# Side-chain swaps in a minibinder for a DksA/TraR zinc finger protein

The starting design is a 67-residue minibinder that lays its first helix against a mostly helical surface of its target, a zinc finger DksA/TraR C4-type domain-containing protein from Streptosporangiales. None of these binders has been made or tested, so all structures and binding effects are computed.

Target sequence: MSVDTHLSSVQLDTVREELEGQLFRWTRQLADLETAVNDDAVEVSTKSGILADIVSAERNLAVVRQALQDVTDLTYGRCDGCGLAIPFERLKARPLARFCMLCQRRHETR

Starting design: NLAGLSPPEKEEVQIAQRYLKRAKKLLKEMKKEVKRKTPPGDPEAKITIGLVEMAIAIIDMLLEMLA

Computed backbone of the complex, before any changes:
Amino acid sequence: MSVDTHLSSVQLDTVREELEGQLFRWTRQLADLETAVNDDAVEVSTKSGILADIVSAERNLAVVRQALQDVTDLTYGRCDGCGLAIPFERLKARPLARFCMLCQRRHETR
Amino acid sequence: NLAGLSPPEKEEVQIAQRYLKRAKKLLKEMKKEVKRKTPPGDPEAKITIGLVEMAIAIIDMLLEMLA
């Protein structure tokens, strides 16, 4: 590698804190959805929407877990388009960003 | 079969497997609800139950393919 992160330890702690908050919120939401989908008092017609929400929550959790692993592995914050460092201010606002601003614009105009 | 998949690919398969298992459970609940709410021999109920049973069979096939 490999491509070590460009972020300072303080910057990584800032991102980790936000990602851990997202992890907590999605984990709580998934637990509530699983309780509801297994509740015999909830109508079957309502449960189909709950299943869709469960899948969405699981995908969000998977993305957050991978980002946290990248933070731990010190490989977090690289653009998938060009390989260059994503600026910290972008990662602070969007910790799950996969592209720098330039590559994001190119992705969106294609 | 998860062998040879990247970690993100394995995660997507696992999400699909969990979804299919939950969908099967929901279809079984739907069948019970239709039987409970309709008189014996109701023709719309028979069609619905048949479609649900077909969907469950398809889910079982998909789960076996992903195993």
């Amino acid at each position: 590698m490999s491509v070590d992160t460009h972020l300072s330890s303080v910057q990584l702690d800032t991102v980790r804190e936000e990602l851990e908050g997202q992890l907590f919120r999605w984990t709580r939401q998934l637990a509530d959805l699983e309780t509801a989908v297994n509740d015999d008092a909830v109508e079957v017609s309502t449960k189909s929407g709950i299943l869709a929400d469960i899948v969405s929550a699981e995908r969000n959790l998977a993305v957050v877990r991978q980002a946290l692993q990248d933070v731990t592995d010190l490989t977090y914050g690289r653009c998938d388009g060009c390989g260059l460092a994503i600026p910290f201010e972008r990662l602070k606002a969007r910790p799950l960003a996969r592209f720098c601003m330039l590559c994001q614009r190119r992705h969106e105009t294609r | 079969n998860l062998a040879g998949l990247s970690p993100p690919e394995k995660e997507e398969v696992q999400i699909a497997q969990r979804y299919l298992k939950r969908a099967k459970k929901l279809l079984k609940e739907m069948k019970k609800e239709v039987k409970r709410k309709t008189p014996p021999g109701d023709p719309e109920a028979k069609i619905t139950i048949g479609l649900v049973e077909m969907a469950i069979a398809i889910i079982d096939m998909l789960l076996e393919m992903l195993a």

At one end of the helix, binder Glu11 rests on target Ala62, and binder Glu12 and Arg18 form salt bridges with target Arg59 and Glu58, respectively. Binder Ile15 lies against those same charged residues. In the middle, binder Tyr19 covers target Leu51 and Val55, while binder Arg22 pairs with target Glu34 and Glu58.

Farther along, binder Lys25 hydrogen-bonds to target Asn38, and binder Leu26, Glu29 and Met30 meet the region around target Val44 and Lys47. Each step alters the working design, meaning the best variant so far, and is judged against it.

## Step 1: E29W

Does E29W make the binder–target association less stable?

Result: Yes, association is predicted to become less stable. Binder Glu29 forms a salt bridge with target Lys47, although it also sits near the like charge of target Asp40. Tryptophan removes both the attraction and the repulsion, and the variant cannot be placed reliably enough to show what the ring offers in return. The starting design stays.

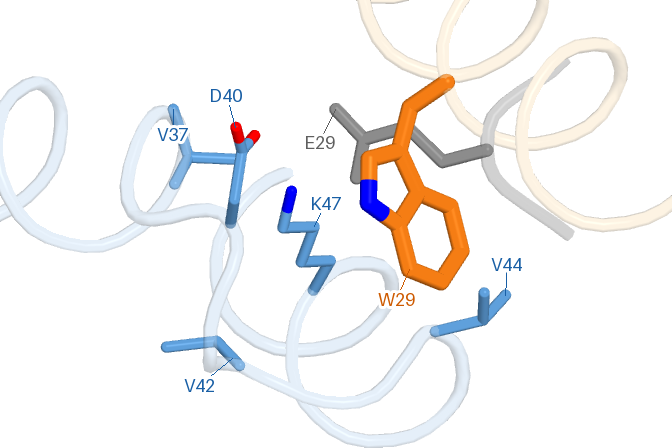
E29W near target Asp40, Val44 and Lys47, with the old side chain in gray, the new one in orange and target residues in blue. In every panel, a dashed line is a polar contact in that particular model; the text follows the consensus of the predictions, so the two can differ.

## Step 2: I15L and E29D

Compared with the working design, does the version with I15L and E29D have improved binding?

Result: No, predicted binding declines. Leucine changes the branching of binder Ile15, which lies against target Glu58 and Arg59, while aspartate shortens the acid that reaches target Lys47. The new contacts are uncertain, and neither swap can be blamed alone. Both are dropped.

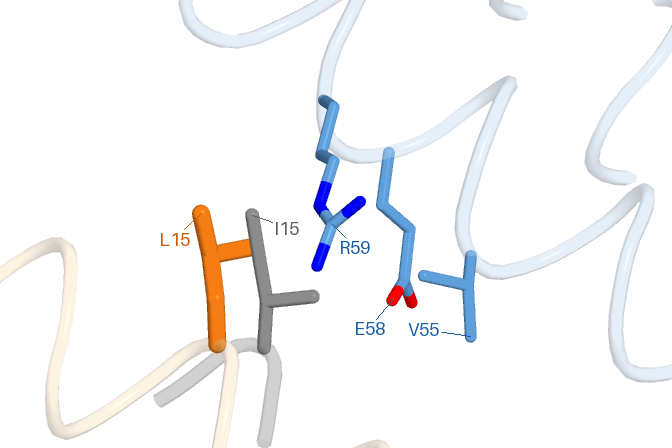
I15L beside target Val55, Glu58 and Arg59.

## Step 3: L26R and E29K

Do L26R and E29K render the binder less effective at binding the target?

Result: Yes, it is predicted to be less effective. Binder Leu26 nestles against target Val44, Lys47 and Ser48, and binder Glu29 pairs with that lysine. Positive charges at both positions could repel it, though no dependable structure confirms this. Neither swap is kept.

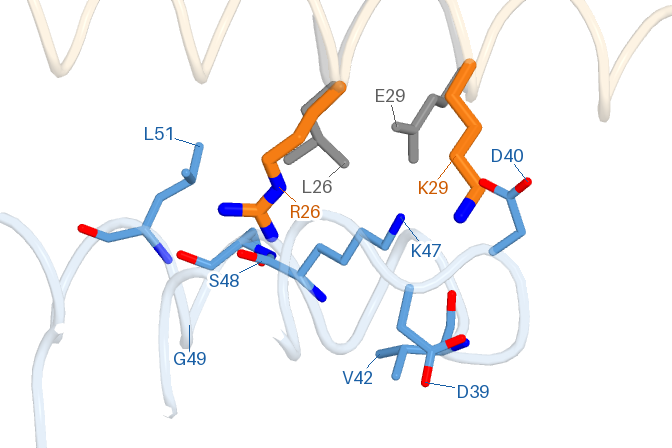
L26R and E29K laid onto the earlier design's pose, near target Asp40, Lys47, Ser48 and Leu51.

## Step 4: R22L

Does R22L destabilize the association with the target?

Result: Yes, the modelled association is less stable. Binder Arg22 bridges to target Glu34 and Glu58 while lying along target Leu51 and Ile54. Leucine's placement is unresolved, but it cannot form salt bridges, which probably explains the decline. Arginine stays.

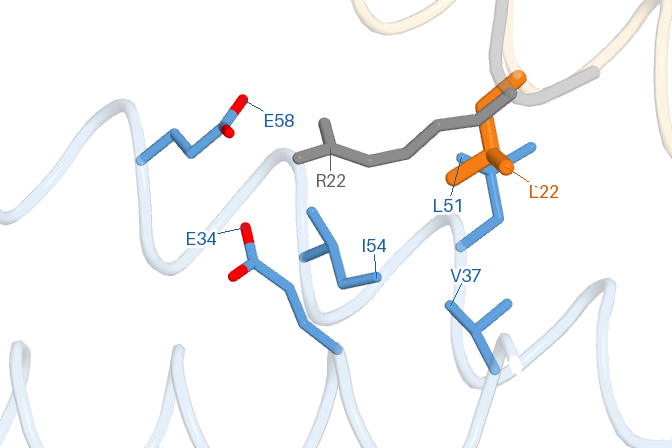
R22L among target Glu34, Leu51, Ile54 and Glu58.

## Step 5: Y19F

Does the Y19F version bind better than the working design?

Result: Yes, predicted binding improves. Binder Phe19 covers target Leu51 and Val55 just as tyrosine does, so the contacts alone do not explain the gain. Plausibly, this nonpolar patch prefers a ring without a hydroxyl, a group that is costly to pull out of water. Y19F enters the working design.

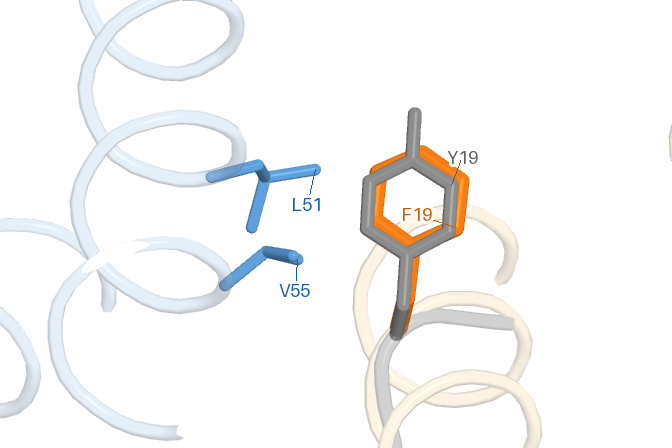
Y19F against target Leu51 and Val55.

## Step 6: I15N

Does I15N leave the binder less effective at binding?

Result: Yes, it is expected to be far less effective. In the working design, binder Ile15 touches target Val55 as well as Glu58 and Arg59. The variant has no trustworthy bound arrangement, but polar asparagine is probably a poor partner for valine and for the hydrocarbon stems of the charged residues. Isoleucine remains.

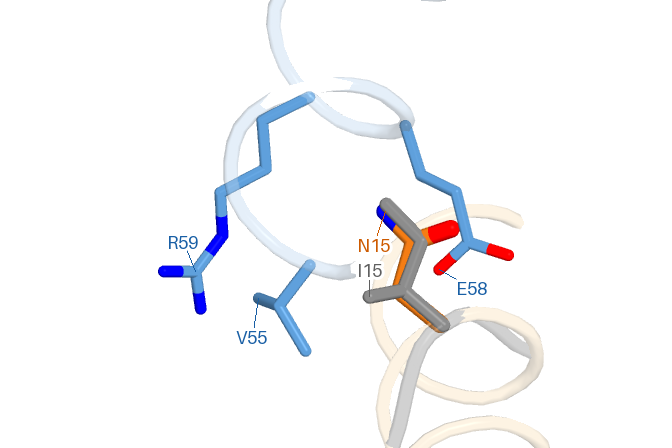
I15N overlaid on the earlier design's pose, with target Val55, Glu58 and Arg59.

## Step 7: E29W and M30L

Do E29W and M30L together make the association less stable?

Result: No, association is predicted to become more stable. Binder Trp29 gives up the salt bridge to target Lys47, but it hydrogen-bonds to target Asp40 and spreads over that residue, Val44 and Lys47. An acid facing an acid thus gives way to a hydrogen-bond donor. Binder Leu30 keeps methionine's contact with target Val44.

Both swaps are carried forward. Since E29W alone loses in step 1, its value appears to depend on binder Leu30, Phe19 or both, and neither new swap earns sole credit.

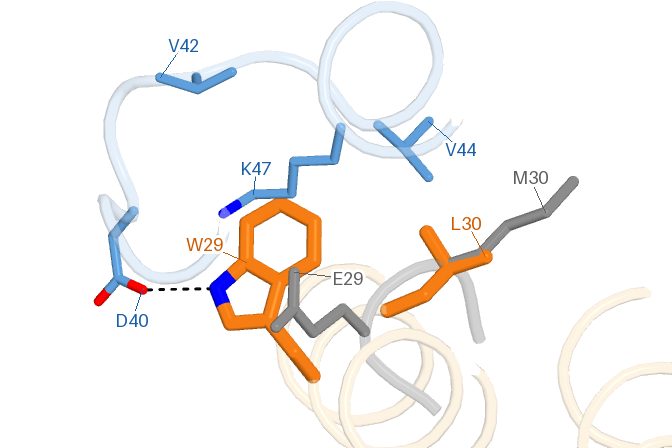
E29W and M30L beside target Asp40, Val42, Val44 and Lys47.

## Step 8: W29L

Against the working design, does the W29L version show improved binding?

Result: No, computed binding declines sharply. Binder Leu29 only grazes target Val44 and Lys47 and loses the hydrogen bond to target Asp40. Binder Leu26 gains a contact with target Ser48, evidently too little to compensate. Hydrophobicity alone seems insufficient here, and tryptophan stays.

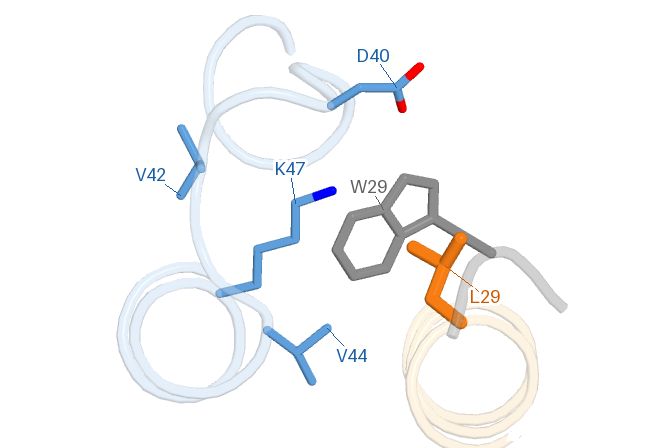
W29L near target Asp40, Val44 and Lys47.

## Step 9: F19V and R22M

Do F19V and R22M render the binder less effective?

Result: Yes, it is predicted to be much less effective. Valine offers less surface than binder Phe19 to target Leu51 and Val55, and methionine lacks the charge that ties binder Arg22 to target Glu34 and Glu58. The resulting complex is poorly defined, and either loss could matter. The pair is set aside.

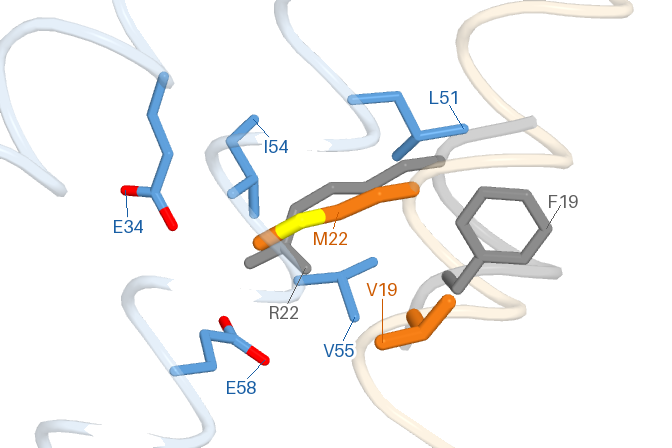
F19V and R22M with target Glu34, Leu51, Val55 and Glu58.

## Step 10: E12Y

Does E12Y make the complex less stable?

Result: Yes, its predicted stability falls steeply. Binder Glu12 forms a salt bridge with target Arg59, which neutral tyrosine cannot reproduce. Where the ring would settle is unclear, but the lost charge pair is a likely cause. Glutamate is retained.

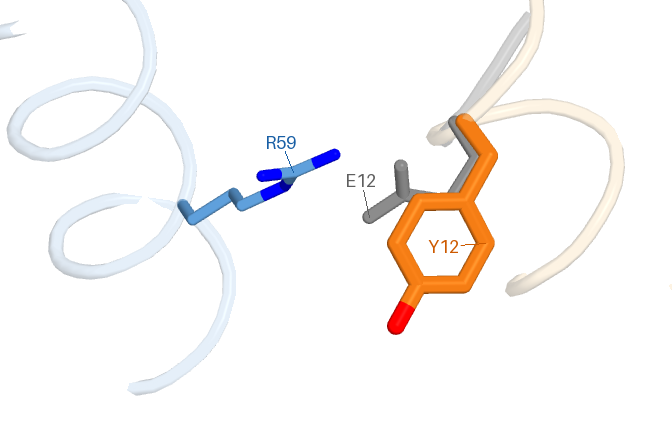
E12Y laid onto the earlier design's pose, beside target Arg59.

## Step 11: W29R

Does the W29R version improve on the working design's binding?

Result: No, modelled binding is far weaker, and no reliable pose emerges. Arginine could in principle pair with target Asp40. However, it gives up the broad ring of binder Trp29 and brings positive charge toward target Lys47, which may outweigh any such attraction. The swap is dropped.

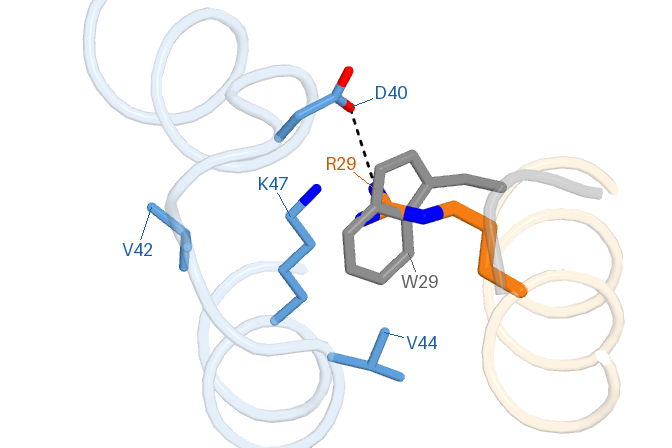
W29R among target Asp40, Val42, Val44 and Lys47.

## Step 12: L26F

Does L26F make the binder less effective at holding the target?

Result: Yes, it is computed to be far less effective. Binder Leu26 fits against target Val44 and Lys47, about a helical turn from binder Trp29. Phenylalanine is also nonpolar but larger and more rigid, so crowding is a reasonable guess, although its contacts are unknown. The working design is unchanged.

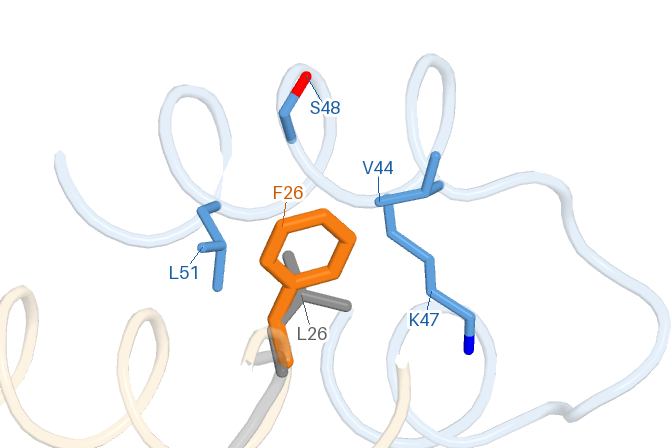
L26F superimposed on the earlier design's pose, with target Val44, Lys47, Ser48 and Leu51.

## Step 13: E12W

Does E12W lower the stability of the association?

Result: Yes, association is predicted to be far less stable. The salt bridge from binder Glu12 to target Arg59 is again removed, and the binding geometry becomes uncertain. Together with E12Y, this suggests that an aromatic ring cannot stand in for the negative charge. Glutamate stays.

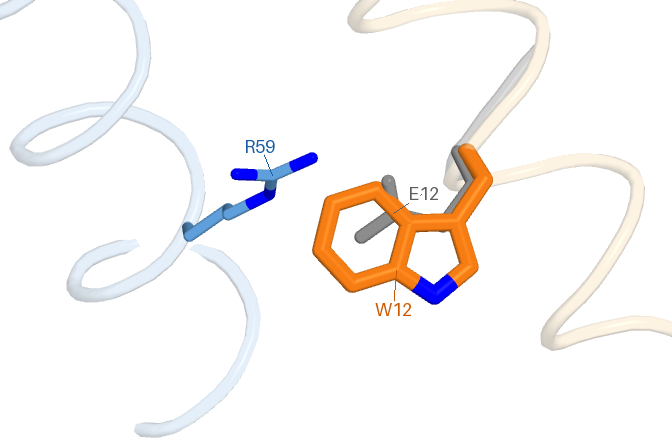
E12W placed on the earlier design's pose, next to target Arg59.

## Step 14: R22L and W29E

Compared with the working design, does the version with R22L and W29E bind better?

Result: No, predicted binding declines greatly. The swaps remove the charge that binder Arg22 presents to target Glu34 and Glu58, and replace binder Trp29 with an acid near target Asp40. The variant cannot be positioned with confidence. R22L already loses alone in step 4, but each swap's share here is unknown, and neither is kept.

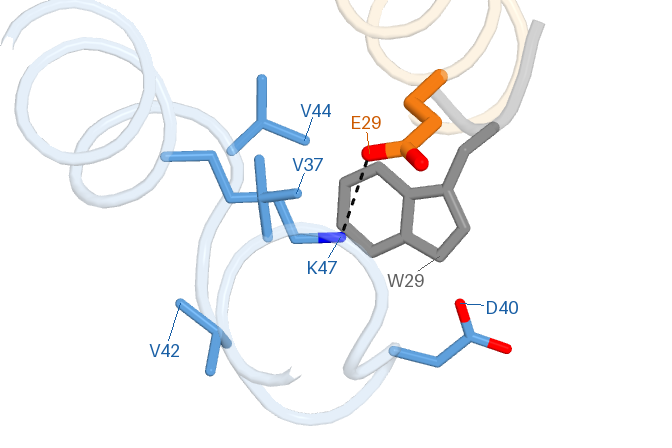
W29E near target Asp40, Val44 and Lys47.

## Step 15: L26V

Does L26V render the binder less effective at binding the target?

Result: No, it is predicted to be more effective. Binder Leu26 touches target Val44 and Lys47, whereas valine touches target Lys47 and Leu51. It thereby joins the nonpolar patch used by binder Phe19 and Arg22, and its smaller size may leave more room for binder Trp29. L26V joins the working design.

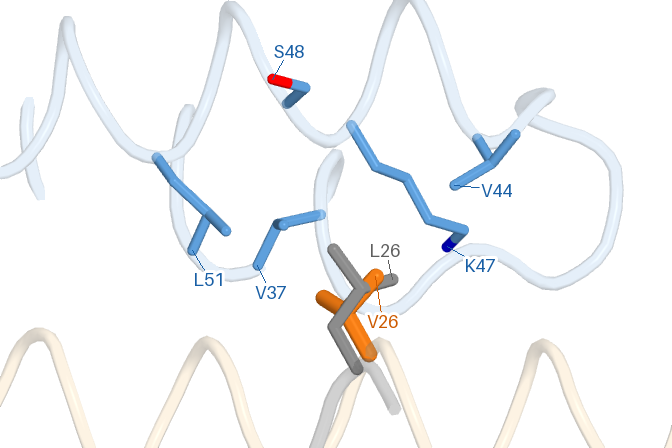
L26V with target Val44, Lys47, Ser48 and Leu51.

## Step 16: R18E

Does R18E make the binder–target association less stable?

Result: Yes, the computed association is much less stable. Binder Arg18 forms a salt bridge with target Glu58. Reversing its charge probably turns attraction into repulsion, though the variant's structure is too uncertain to show it. Arginine remains.

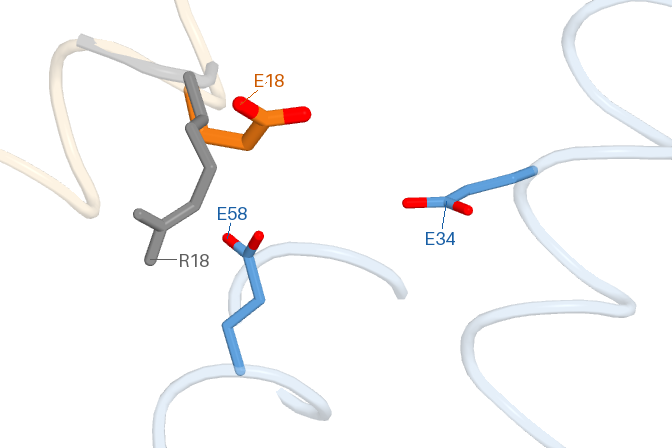
R18E laid onto the earlier design's pose, near target Glu34 and Glu58.

## Step 17: F19V

Does F19V by itself improve binding over the working design?

Result: No, predicted binding drops a long way, even with binder Arg22 intact. Binder Phe19 spans target Leu51 and Val55, and valine is probably too short to do the same, although its own contacts remain unresolved. Phenylalanine is kept.

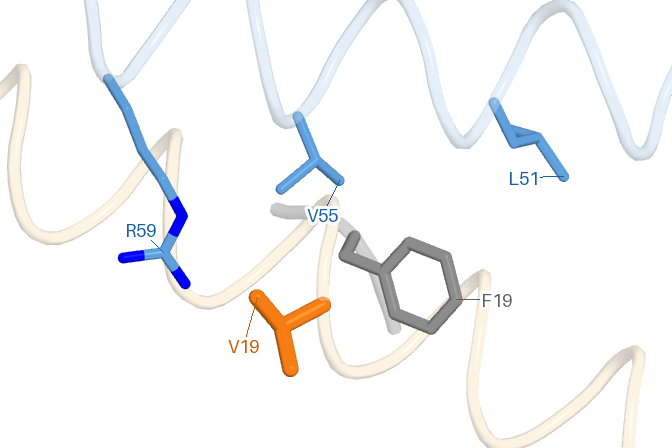
F19V beside target Leu51, Val55 and Arg59.

## Step 18: W29D

Does W29D leave the binder less effective?

Result: Yes, it is expected to be less effective. Binder Trp29 now lies against target Glu43 as well as Asp40, Val44 and Lys47. Aspartate trades that packing and the hydrogen bond for a salt bridge to target Lys47 and a like charge near target Asp40. Binder Lys25 also loses its hydrogen bond to target Asn38. The salt bridge may explain why the decline is milder than with leucine or arginine, but tryptophan stays.

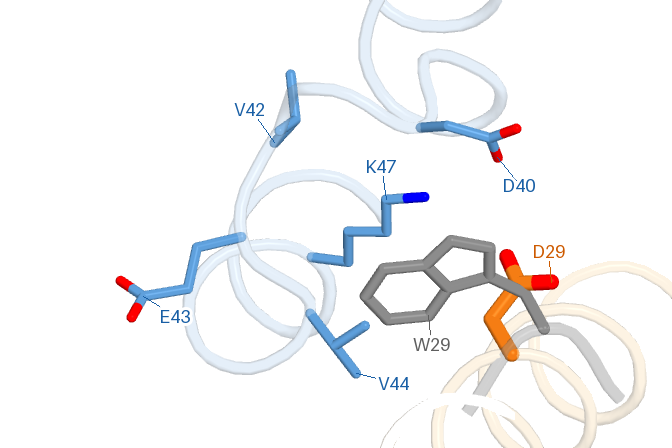
W29D among target Asp40, Glu43, Val44 and Lys47.

## Step 19: A23S and V26T

Do A23S and V26T make the association less stable?

Result: Yes, it is predicted to be far less stable. Binder Ala23 only brushes target Leu51, while binder Val26 rests on target Lys47 and Leu51. Both swaps add a hydroxyl with little change in size, which suggests that polarity is unwelcome here. No clear pose is available, and their effects cannot be separated. Both are dropped.

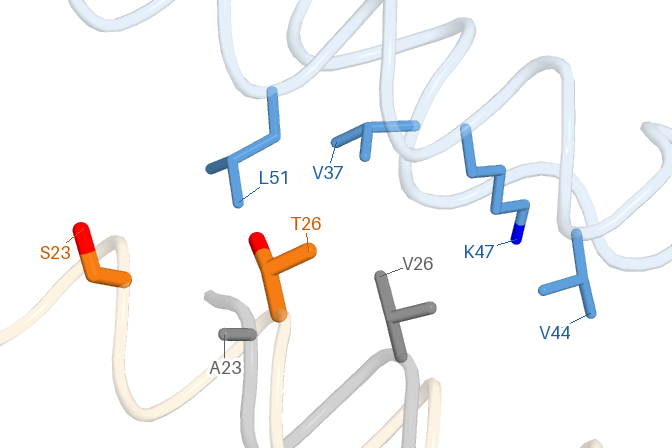
A23S and V26T near target Val37, Val44, Lys47 and Leu51.

## The final design: Y19F, L26V, E29W and M30L

The best design overall is the one from step 15. It has a confidently modelled interface and is predicted to bind far better than the start.

Final sequence: NLAGLSPPEKEEVQIAQRFLKRAKKVLKWLKKEVKRKTPPGDPEAKITIGLVEMAIAIIDMLLEMLA

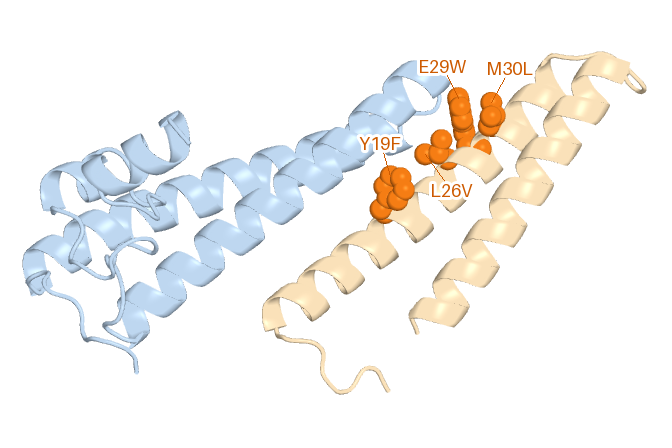
The whole final complex, with the target in pale blue, the binder in pale orange and the side chains that differ from the start as orange spheres.

## What this target wants from a binder

The predictions favor a helix that combines nonpolar packing with matched charges. On the binder, that means an acid at position 12 for target Arg59, arginine at 18 for target Glu58, and arginine at 22 for target Glu34 and Glu58. The patch around target Leu51 and Val55 is best served by binder Ile15, the plain aromatic ring of Phe19 and the compact Val26.

Near target Asp40, Val44 and Lys47, the predictions favor binder Trp29, a broad ring that can donate a hydrogen bond, though its advantage is seen only alongside binder Phe19 and Leu30. Binder Glu11 and Lys25 also contact the target but are never varied.

The changes predicted to be worth avoiding in the binder are removing or reversing the charges at 12, 18 and 22, shrinking the ring at 19, adding bulk at 26, and introducing polar groups along the nonpolar face.